The target is a CopG family transcriptional regulator from Gammaproteobacteria, or possibly one domain of it. The site is a mostly helical surface with a few loop residues, and the binder is a nanobody of 112 residues. Nothing here has been tested at the bench: every structure and every effect on binding is a model's prediction.

The target sequence: MPNKTKVSFAVPTNLKNELQEHVIKDGYGLRGKSKWISEAVESLFEYNEFLELISYSDEMYGFDQIETAVLDYSLKHKLDKAVVEIRKEFPTLEGVKSRIMRTAVLQRILRS

The starting nanobody: EVQLVESGGGLVQAGGSLRLSCVASGINGRLNAMAWYRQPPGNERDWVATIFGRKLEYADSVKGRFTVSRDNAKNTLYLQMNSLEPEDTATYYCWDLLRSIWGQGTLVTVSS

Folding the sequences together gives this model.
């Protein structure tokens, strides 16, 4: 039984296009998207001040696309835990999961 | 519509310093996810530095010599370049990821 689960998040068209281009450019191939995204999420969680970064994903416009990544269970657990903790601190903040996922993608794209 | 205009390029001797500016006009937002790239003559465009919120990252080749900063009151991104080497000769571009726009570039020439 694979220890993985699907996560979906809203993105603008330009971010979806940039993601696909970087997946290919970084040598992950057409089927390596979930691995690329998983690594981006792990990297974001290693940054102690990642809460500050998730606020900037709202400055994008046109969340007209859905992006999907298959995460292993341990990473999904970290993600769910982060969502709970953020909602405790900022109970009116909406779309926390999508903000984390978009921010992870953004920070990896900006370094390449 | 946002436009980015780089300036501050020119001819400088090795070991010298320059400060590049990237001025955003037509602003309806902040410059929170920005990067500097450079294109050496006859070569591909290379990543130089990133500012994402308060997170700063640099290519290894410029780390310790270049500093990125932002003045939100002036809608300006800066790149302070110290200890310049001939290998730093390139056209320098700023990029706004969130709005998916590039500047027109400013030429830096480092002579021995």
């Amino acid at each position: 039984m694979p220890n993985k689960t699907k996560v979906s998040f809203a993105v603008p068209t330009n971010l979806k296009n940039e993601l696909q281009e970087h997946v290919i450019k970084d040598g992950y191939g057409l089927r390596g998207k979930s691995k690329w995204i998983s690594e981006a999420v792990e990297s974001l969680f290693e940054y102690n001040e990642f809460l500050e970064l998730i606020s900037y994903s709202d400055e994008m416009y046109g969340f007209d696309q859905i992006e999907t990544a298959v995460l292993d269970y341990s990473l999904k657990h970290k993600l769910d835990k982060a969502v709970v903790e953020i909602r405790k601190e900022f109970p009116t903040l909406e779309g926390v999961k999508s903000r984390i996922m978009r921010t992870a993608v953004l920070q990896r794209i900006l370094r390449s | 519509e946002v436009q980015l205009v780089e300036s501050g390029g020119g001819l400088v001797q090795a070991g010298g310093s320059l400060r590049l500016s990237c001025v955003a006009s037509g602003i309806n937002g902040r410059l929170n996810a920005m990067a500097w790239y450079r294109q050496p003559p006859g070569n591909e465009r290379d990543w130089v530095a990133t500012i994402f919120g308060r997170k700063l990252e640099y290519a290894d080749s410029v780390k310790g010599r270049f500093t990125v900063s932002r003045d939100n009151a002036k809608n300006t991104l800066y790149l302070q370049m110290n200890s310049l080497e001939p290998e730093d000769t390139a056209t320098y571009y700023c990029w706004d990821l969130l709005r998916s726009i590039w500047g027109q570039g400013t030429l830096v020439t480092v002579s021995s």

Residues are numbered sequentially along each chain, not by an antibody scheme. The site takes in the target's Asn14 and Glu18, a stretch from Tyr47 to Tyr61, and the end of the chain from Thr103 to Ser112. The nanobody meets it with all three CDR loops and some framework. Each mutant carries edits to the nanobody and is compared with the template, the best design so far.

Would Glu57→Tyr/Leu98→Lys bind the target better or worse than the template? Far worse, by prediction. In CDR2, Glu57 forms a salt bridge with the target's Arg111, while in CDR3, Leu98 rests against the target's Glu59, Met60 and Leu106. The mutant cannot be placed reliably, so its contacts are unknown. Losing the bridge and putting a charge beside nonpolar side chains are both plausible costs.

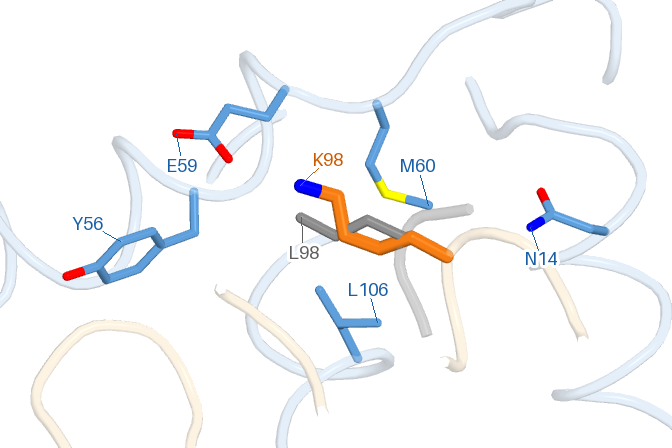
Leu98→Lys near the target's Glu59, Met60 and Leu106, with the old side chain gray, the new one orange and target residues blue. The close-ups each come from a single predicted structure, whose polar contacts are dashed; the discussion ignores those that don't recur across predictions.

What's the effect of Gly53→Asp in CDR2? Negative, and strongly so in the model. The glycine only grazes the target's Glu52, Leu53 and Tyr56, and with aspartate no dependable binding mode emerges. There may be little room for a side chain here, especially an acid next to a glutamate.

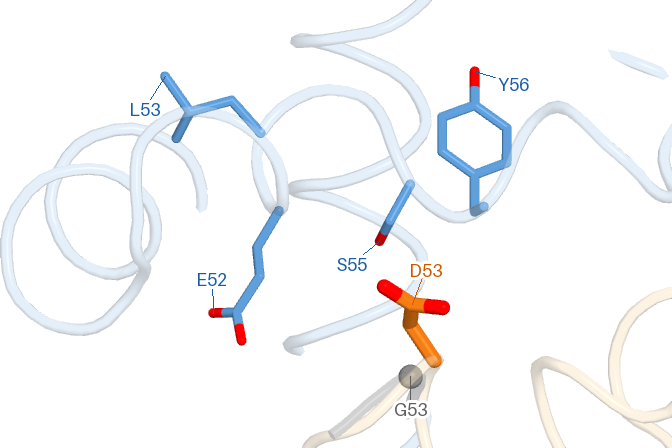
Gly53→Asp beside the target's Glu52, Leu53 and Tyr56.

How does Lys55→Leu/Leu97→Ala affect the thermodynamic favourability of binding? It is predicted to go up. In CDR2, Lys55 touches the target's Tyr47 and Leu53 and hydrogen-bonds to Gln107; leucine keeps only Tyr47. In CDR3, Leu97 reaches the target's Leu106, Ile109 and Leu110; alanine keeps only Leu110. Shedding contacts does not explain a gain, and this pair alone cannot show which edit helps. Both go into the template.

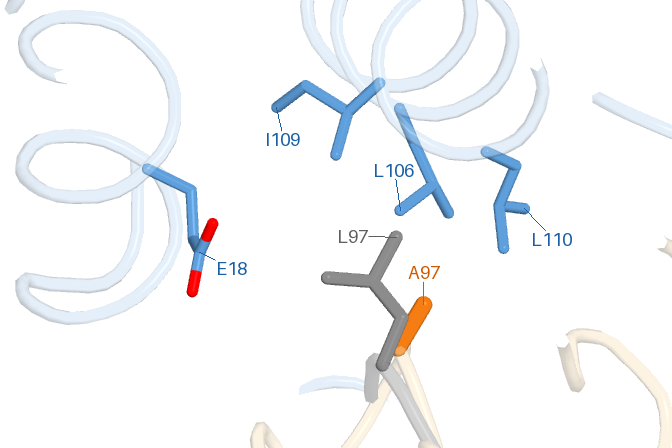
Leu97→Ala facing the target's Leu106, Ile109 and Leu110.

Would Asn32→Asp/Leu55→Asp bind better or worse? Much worse, the model says, and it cannot settle on a complex. In the template, Asn32 of CDR1 lies against the target's Tyr56 and hydrogen-bonds to Glu59, while Leu55 leans on the target's Tyr47. One new acid would face a glutamate and the other would replace a nonpolar contact. Either could be responsible.

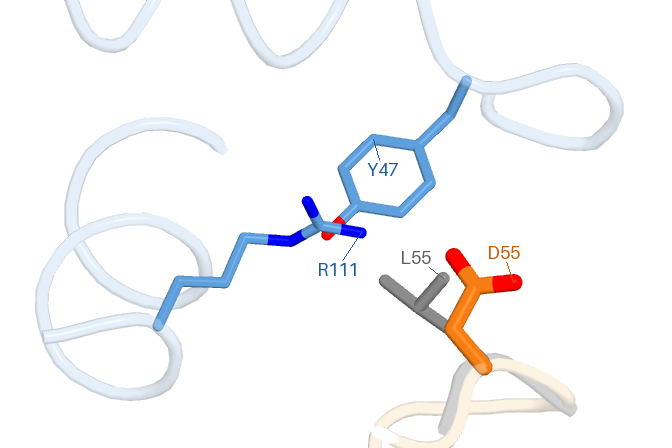
Leu55→Asp near the target's Tyr47 and Arg111.

What does Arg99→Lys in CDR3 do for binding? The predicted effect is positive. Both side chains form a salt bridge with the target's Glu59, and in the mutant the nanobody's Asn32 also nestles against that glutamate. Perhaps the slimmer lysine lets the two share it more comfortably. Lys99 joins the template.

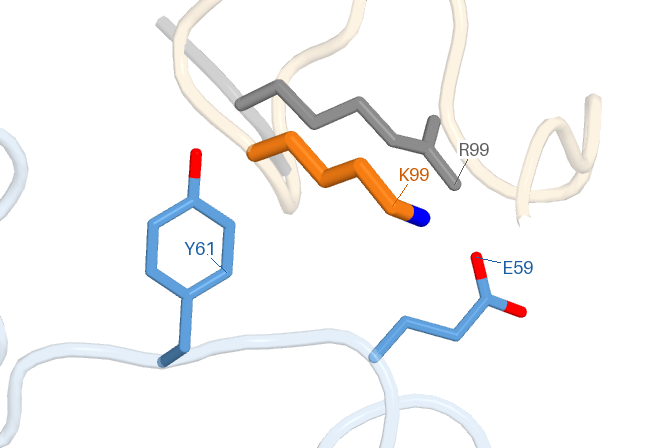
Arg99→Lys beside the target's Glu59 and Tyr61.

How is the favourability of binding affected by Ala97→Leu? The computed favourability goes down sharply. Alanine now touches the target's Leu106 and Leu110. Leucine adds Ile109, but the nanobody's Asn32 loses its snug fit against the target's Glu59. The larger side chain may hold the rest of the interface slightly out of position, which suggests that alanine contributed to the earlier gain.

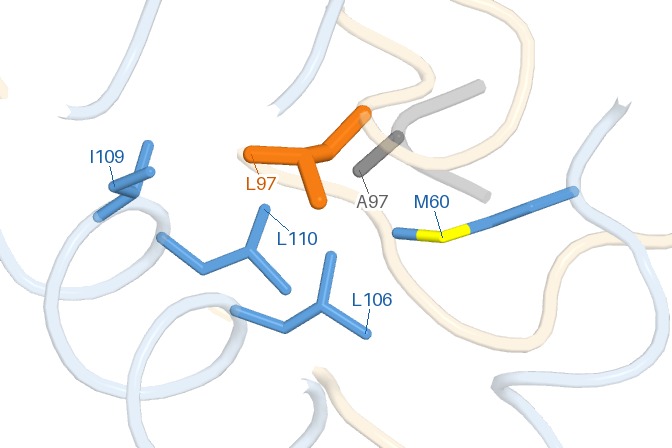
Ala97→Leu against the target's Leu106, Ile109 and Leu110.

Is Asn32→Lys/Arg54→Asn a better or worse binder than the template? It is expected to be far worse. Lys32 turns the hydrogen bond with the target's Glu59 into a salt bridge, but the nanobody's Lys99 loses its own bridge there, and Leu98 leaves the target's Leu106. In CDR2, Arg54 pairs with the target's Glu49 and Glu52, which the short, neutral asparagine hardly reaches. The losses could come from either edit.

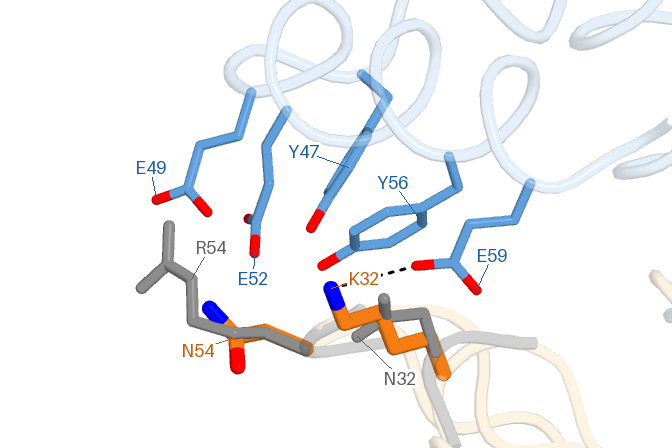
Asn32→Lys/Arg54→Asn with the target's Glu49, Glu52, Tyr56 and Glu59.

What's the verdict on Asn32→Ile/Ala97→Leu? Negative, by a wide predicted margin. Ile32 still touches the target's Tyr56 and Glu59, but its side chain cannot hydrogen-bond. Leu97 again reaches the target's Ile109, and its backbone bonds to Asn14. The nanobody's Leu98 pulls away from the target's Tyr56 and Glu59, and Arg30 replaces Lys99 as that glutamate's partner. Leu97 is costly alone, so the isoleucine's share is unclear.

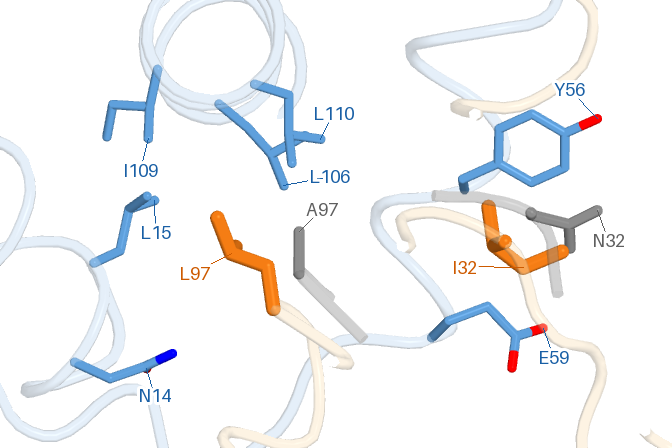
Asn32→Ile/Ala97→Leu with the target's Tyr56, Glu59, Leu106, Ile109 and Leu110.

Does Asn32→Lys on its own make binding more or less favourable? Much less, according to the model. The lysine stays against the target's Tyr56 and forms a salt bridge with Glu59, yet the nanobody's Leu98 again loses the target's Leu106. A long, charged side chain may disturb the neighbouring CDR3, and a new salt bridge evidently need not improve a design.

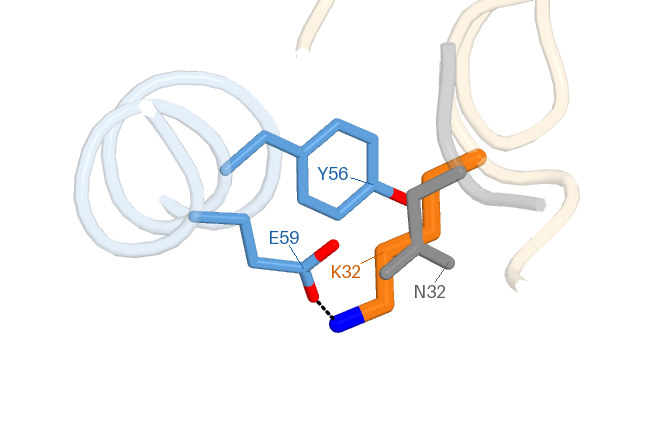
Asn32→Lys beside the target's Tyr56 and Glu59.

Would Gly53→Gln/Ser100→Trp bind better or worse? The prediction is worse. Gln53 presses on the target's Glu52, Leu53 and Tyr56, which glycine only skims. In CDR3, Trp100 spreads over the target's Asn14, Leu15 and Glu18 but gives up serine's hydrogen bond to Asn14. Elsewhere, the nanobody's Asn32, Phe52 and Trp95 lose close contact with the target's Glu59, Tyr56 and Glu18, respectively. The added bulk seems to displace existing contacts.

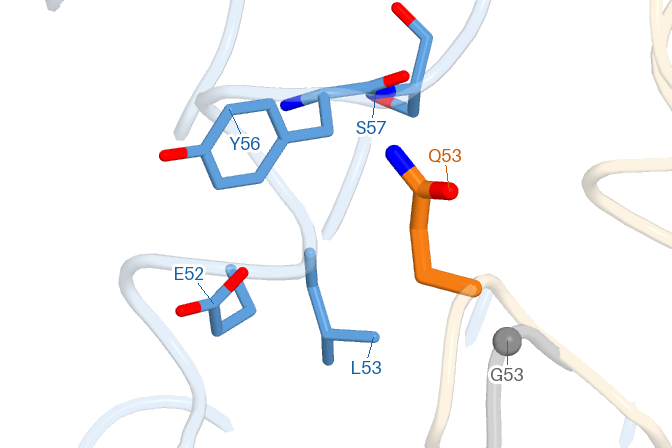
Gly53→Gln next to the target's Glu52, Leu53 and Tyr56.

What's the effect of Phe52→Trp in CDR2? Negative, and the modelled drop is large. Phe52 sits among the target's Leu53, Tyr56, Thr103, Leu106, Gln107 and Leu110, and tryptophan touches the same set. The nanobody's Glu57 gains a hydrogen bond to the target's Tyr47, while Arg54 loses its bridge to the target's Glu49. These shifts hardly explain the drop; the double ring may simply be too big for this largely nonpolar pocket.

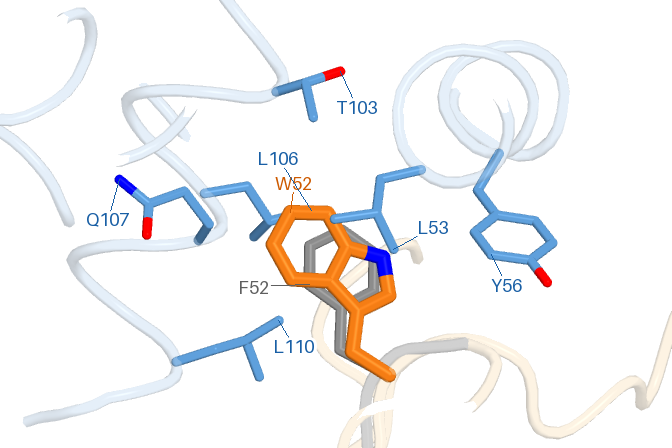
Phe52→Trp among the target's Leu53, Tyr56, Leu106 and Leu110.

What happens to the favourability of binding with Phe52→Leu/Gly53→Gln? It is predicted to fall steeply. Leu52 no longer reaches the target's Tyr56 or Thr103, and Gln53 touches only the target's Leu53. The target's Glu59 loses its bonds to the nanobody's Asn32 and Lys99, pairing with Arg30 instead. Small gains by the nanobody's Tyr37 and Leu55 do not compensate. An underfilled pocket is a likely factor, though the glutamine may contribute.

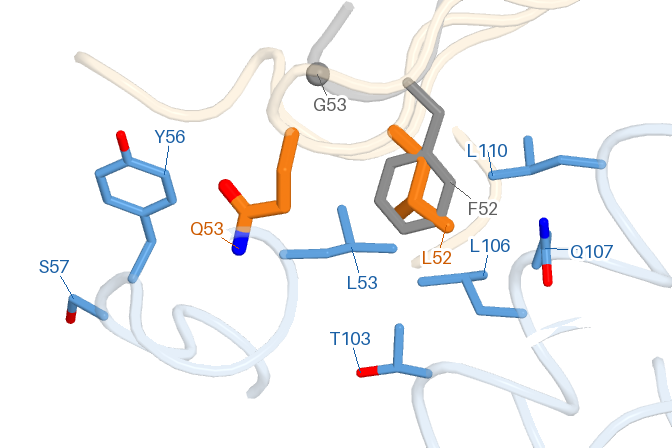
Phe52→Leu/Gly53→Gln with the target's Leu53, Tyr56, Thr103 and Leu110.

Would Phe52→Ile/Glu57→Arg come out better or worse than the template? Far worse, as computed. Ile52 loses the target's Tyr56, Thr103 and Leu106. Arg57 reaches the target's Tyr47 but puts a positive charge beside Arg111, where glutamate offers a salt bridge. The nanobody's Arg30 again takes over from Lys99 at the target's Glu59. Poor filling and charge repulsion could both be at work.

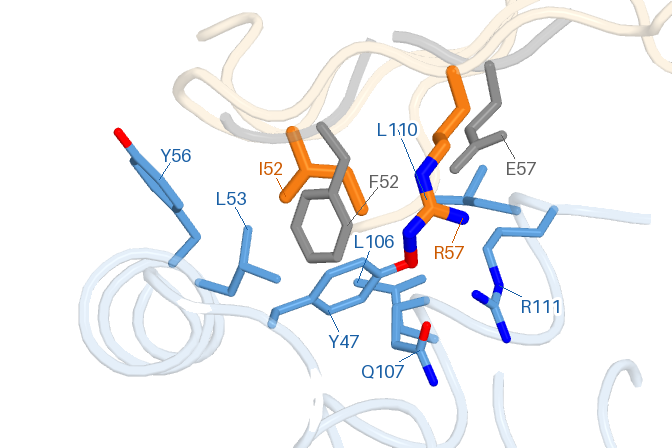
Phe52→Ile/Glu57→Arg with the target's Tyr47, Tyr56, Leu106 and Arg111.

What's the effect of Glu57→Trp? Positive, the model predicts. The salt bridge to the target's Arg111 goes, but the indole stays against that arginine and also reaches Tyr47 and Leu110. Broad contact with aromatic, nonpolar and cationic neighbours apparently outweighs the charge pair. The gain comes even though the nanobody's Asn32 loosens against the target's Glu59 and Arg54 loses the target's Glu49. Trp57 is carried forward.

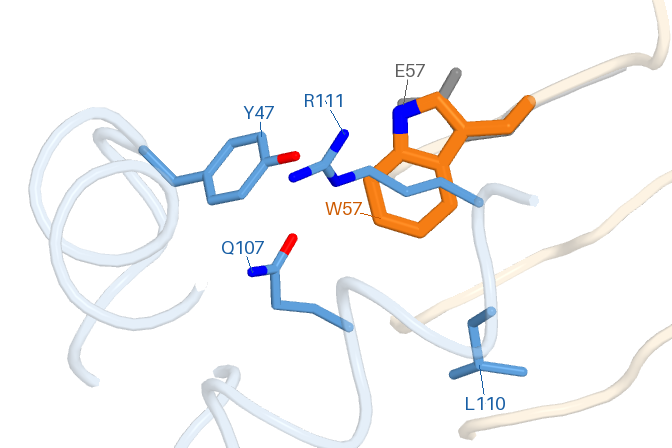
Glu57→Trp against the target's Tyr47, Leu110 and Arg111.

How is the favourability of binding affected by Phe52→Tyr? It is essentially unaffected in the prediction. Tyrosine keeps the target's Leu53, Tyr56, Gln107 and Leu110 but loses Thr103 and Leu106, while the nanobody's Leu55 picks up the target's Glu49. The pocket seems to accept a single aromatic ring with or without a hydroxyl. The template keeps phenylalanine.

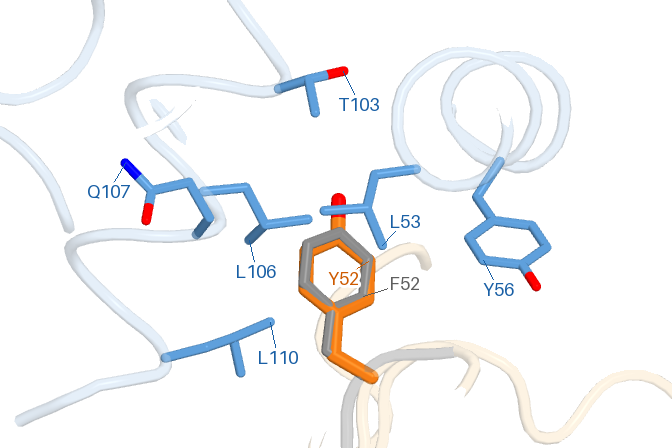
Phe52→Tyr among the target's Leu53, Tyr56, Gln107 and Leu110.

Would Arg30→Thr in CDR1 bind better or worse? Neither; predicted binding is about the same. Arg30 only brushes the target's Glu59, whereas threonine hydrogen-bonds to it. That glutamate already has partners in the nanobody's Asn32 and Lys99, so another may add little. Arg30 stays.

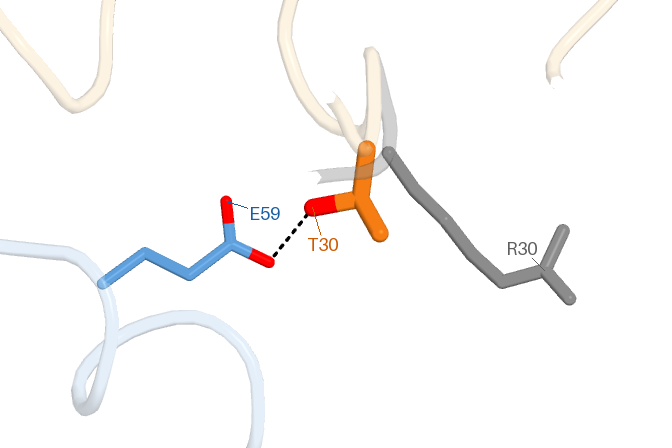
Arg30→Thr beside the target's Glu59.

And the effect of Leu55→Phe? Negative, in the model. Both side chains lie against the target's Tyr47 and Leu53. The nanobody's Arg54 even regains its bridge to the target's Glu49, and Asn32 settles back against the target's Glu59. The contacts do not account for the decline, though a rigid ring may fit less easily than leucine.

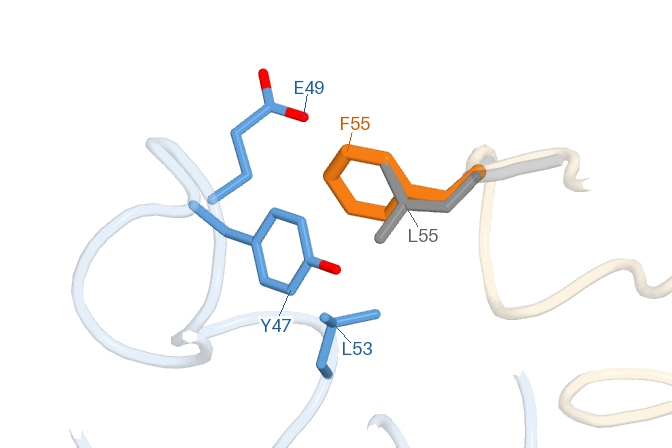
Leu55→Phe against the target's Tyr47 and Leu53.

How does Thr50→Lys/Phe52→Tyr change the favourability of binding? It is predicted to go down a long way. In CDR2, Lys50 keeps threonine's contact and hydrogen bond with the target's Leu110. Tyr52 bonds to the backbone of the target's Leu53 but loses Thr103. Nearby, framework Trp47 comes away from the target's Arg111 and Ser112, and Trp57 from the target's Tyr47. Since Tyr52 alone is neutral, the likely cause is the long lysine crowding both tryptophans.

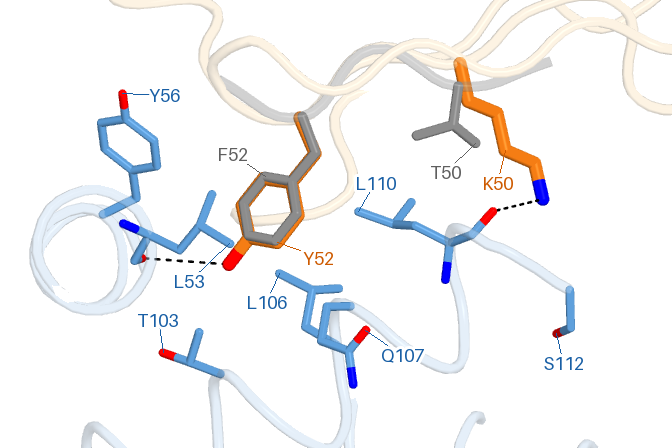
Thr50→Lys/Phe52→Tyr with the target's Leu53, Tyr56, Leu110 and Ser112.

The best design overall carries Lys55→Leu/Glu57→Trp/Leu97→Ala/Arg99→Lys. It is predicted to bind far better than the starting nanobody, and its interface is modelled with confidence.

Its sequence: EVQLVESGGGLVQAGGSLRLSCVASGINGRLNAMAWYRQPPGNERDWVATIFGRLLWYADSVKGRFTVSRDNAKNTLYLQMNSLEPEDTATYYCWDALKSIWGQGTLVTVSS

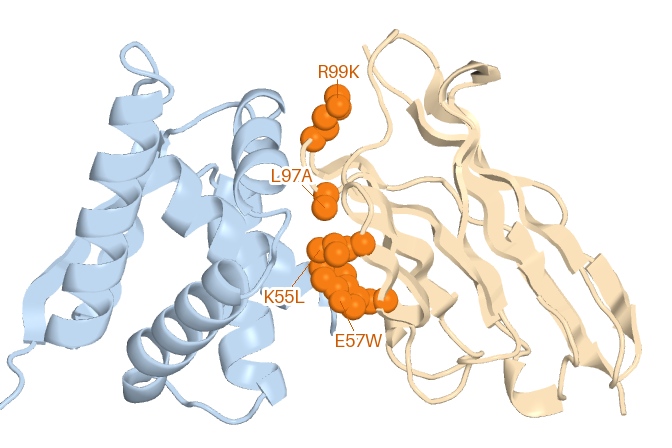
The final complex, with the target pale blue, the binder pale orange and the side chains that differ from the start as orange spheres.

So what does this target want? The predictions favor a close fit around its Leu53, Tyr56, Leu106 and Leu110. The nanobody supplies that with a single aromatic ring at position 52, phenylalanine or tyrosine, supported by leucine at 98 and Trp95. Position 57 does best with tryptophan across the target's Tyr47, Leu110 and Arg111, and position 55 prefers leucine to phenylalanine. Small residues suit the spots nearby: alanine at 97, glycine at 53 and threonine at 50, which joins Trp47 in bonding to the backbone of the target's Leu110.

Around this core, the predictions favor asparagine at 32 and lysine at 99 for the target's Glu59, and the best design retains Arg54 for the target's Glu52 and Ser100 for its Asn14. They count against tryptophan at 52, leucine at 97, aspartate at 53 and lysine at 32 or, probably, 50. Aliphatic residues at 52 and arginine at 57 also look poor, though they were only seen in pairs. Extra bulk or a new salt bridge is best avoided when it unsettles contacts already in place.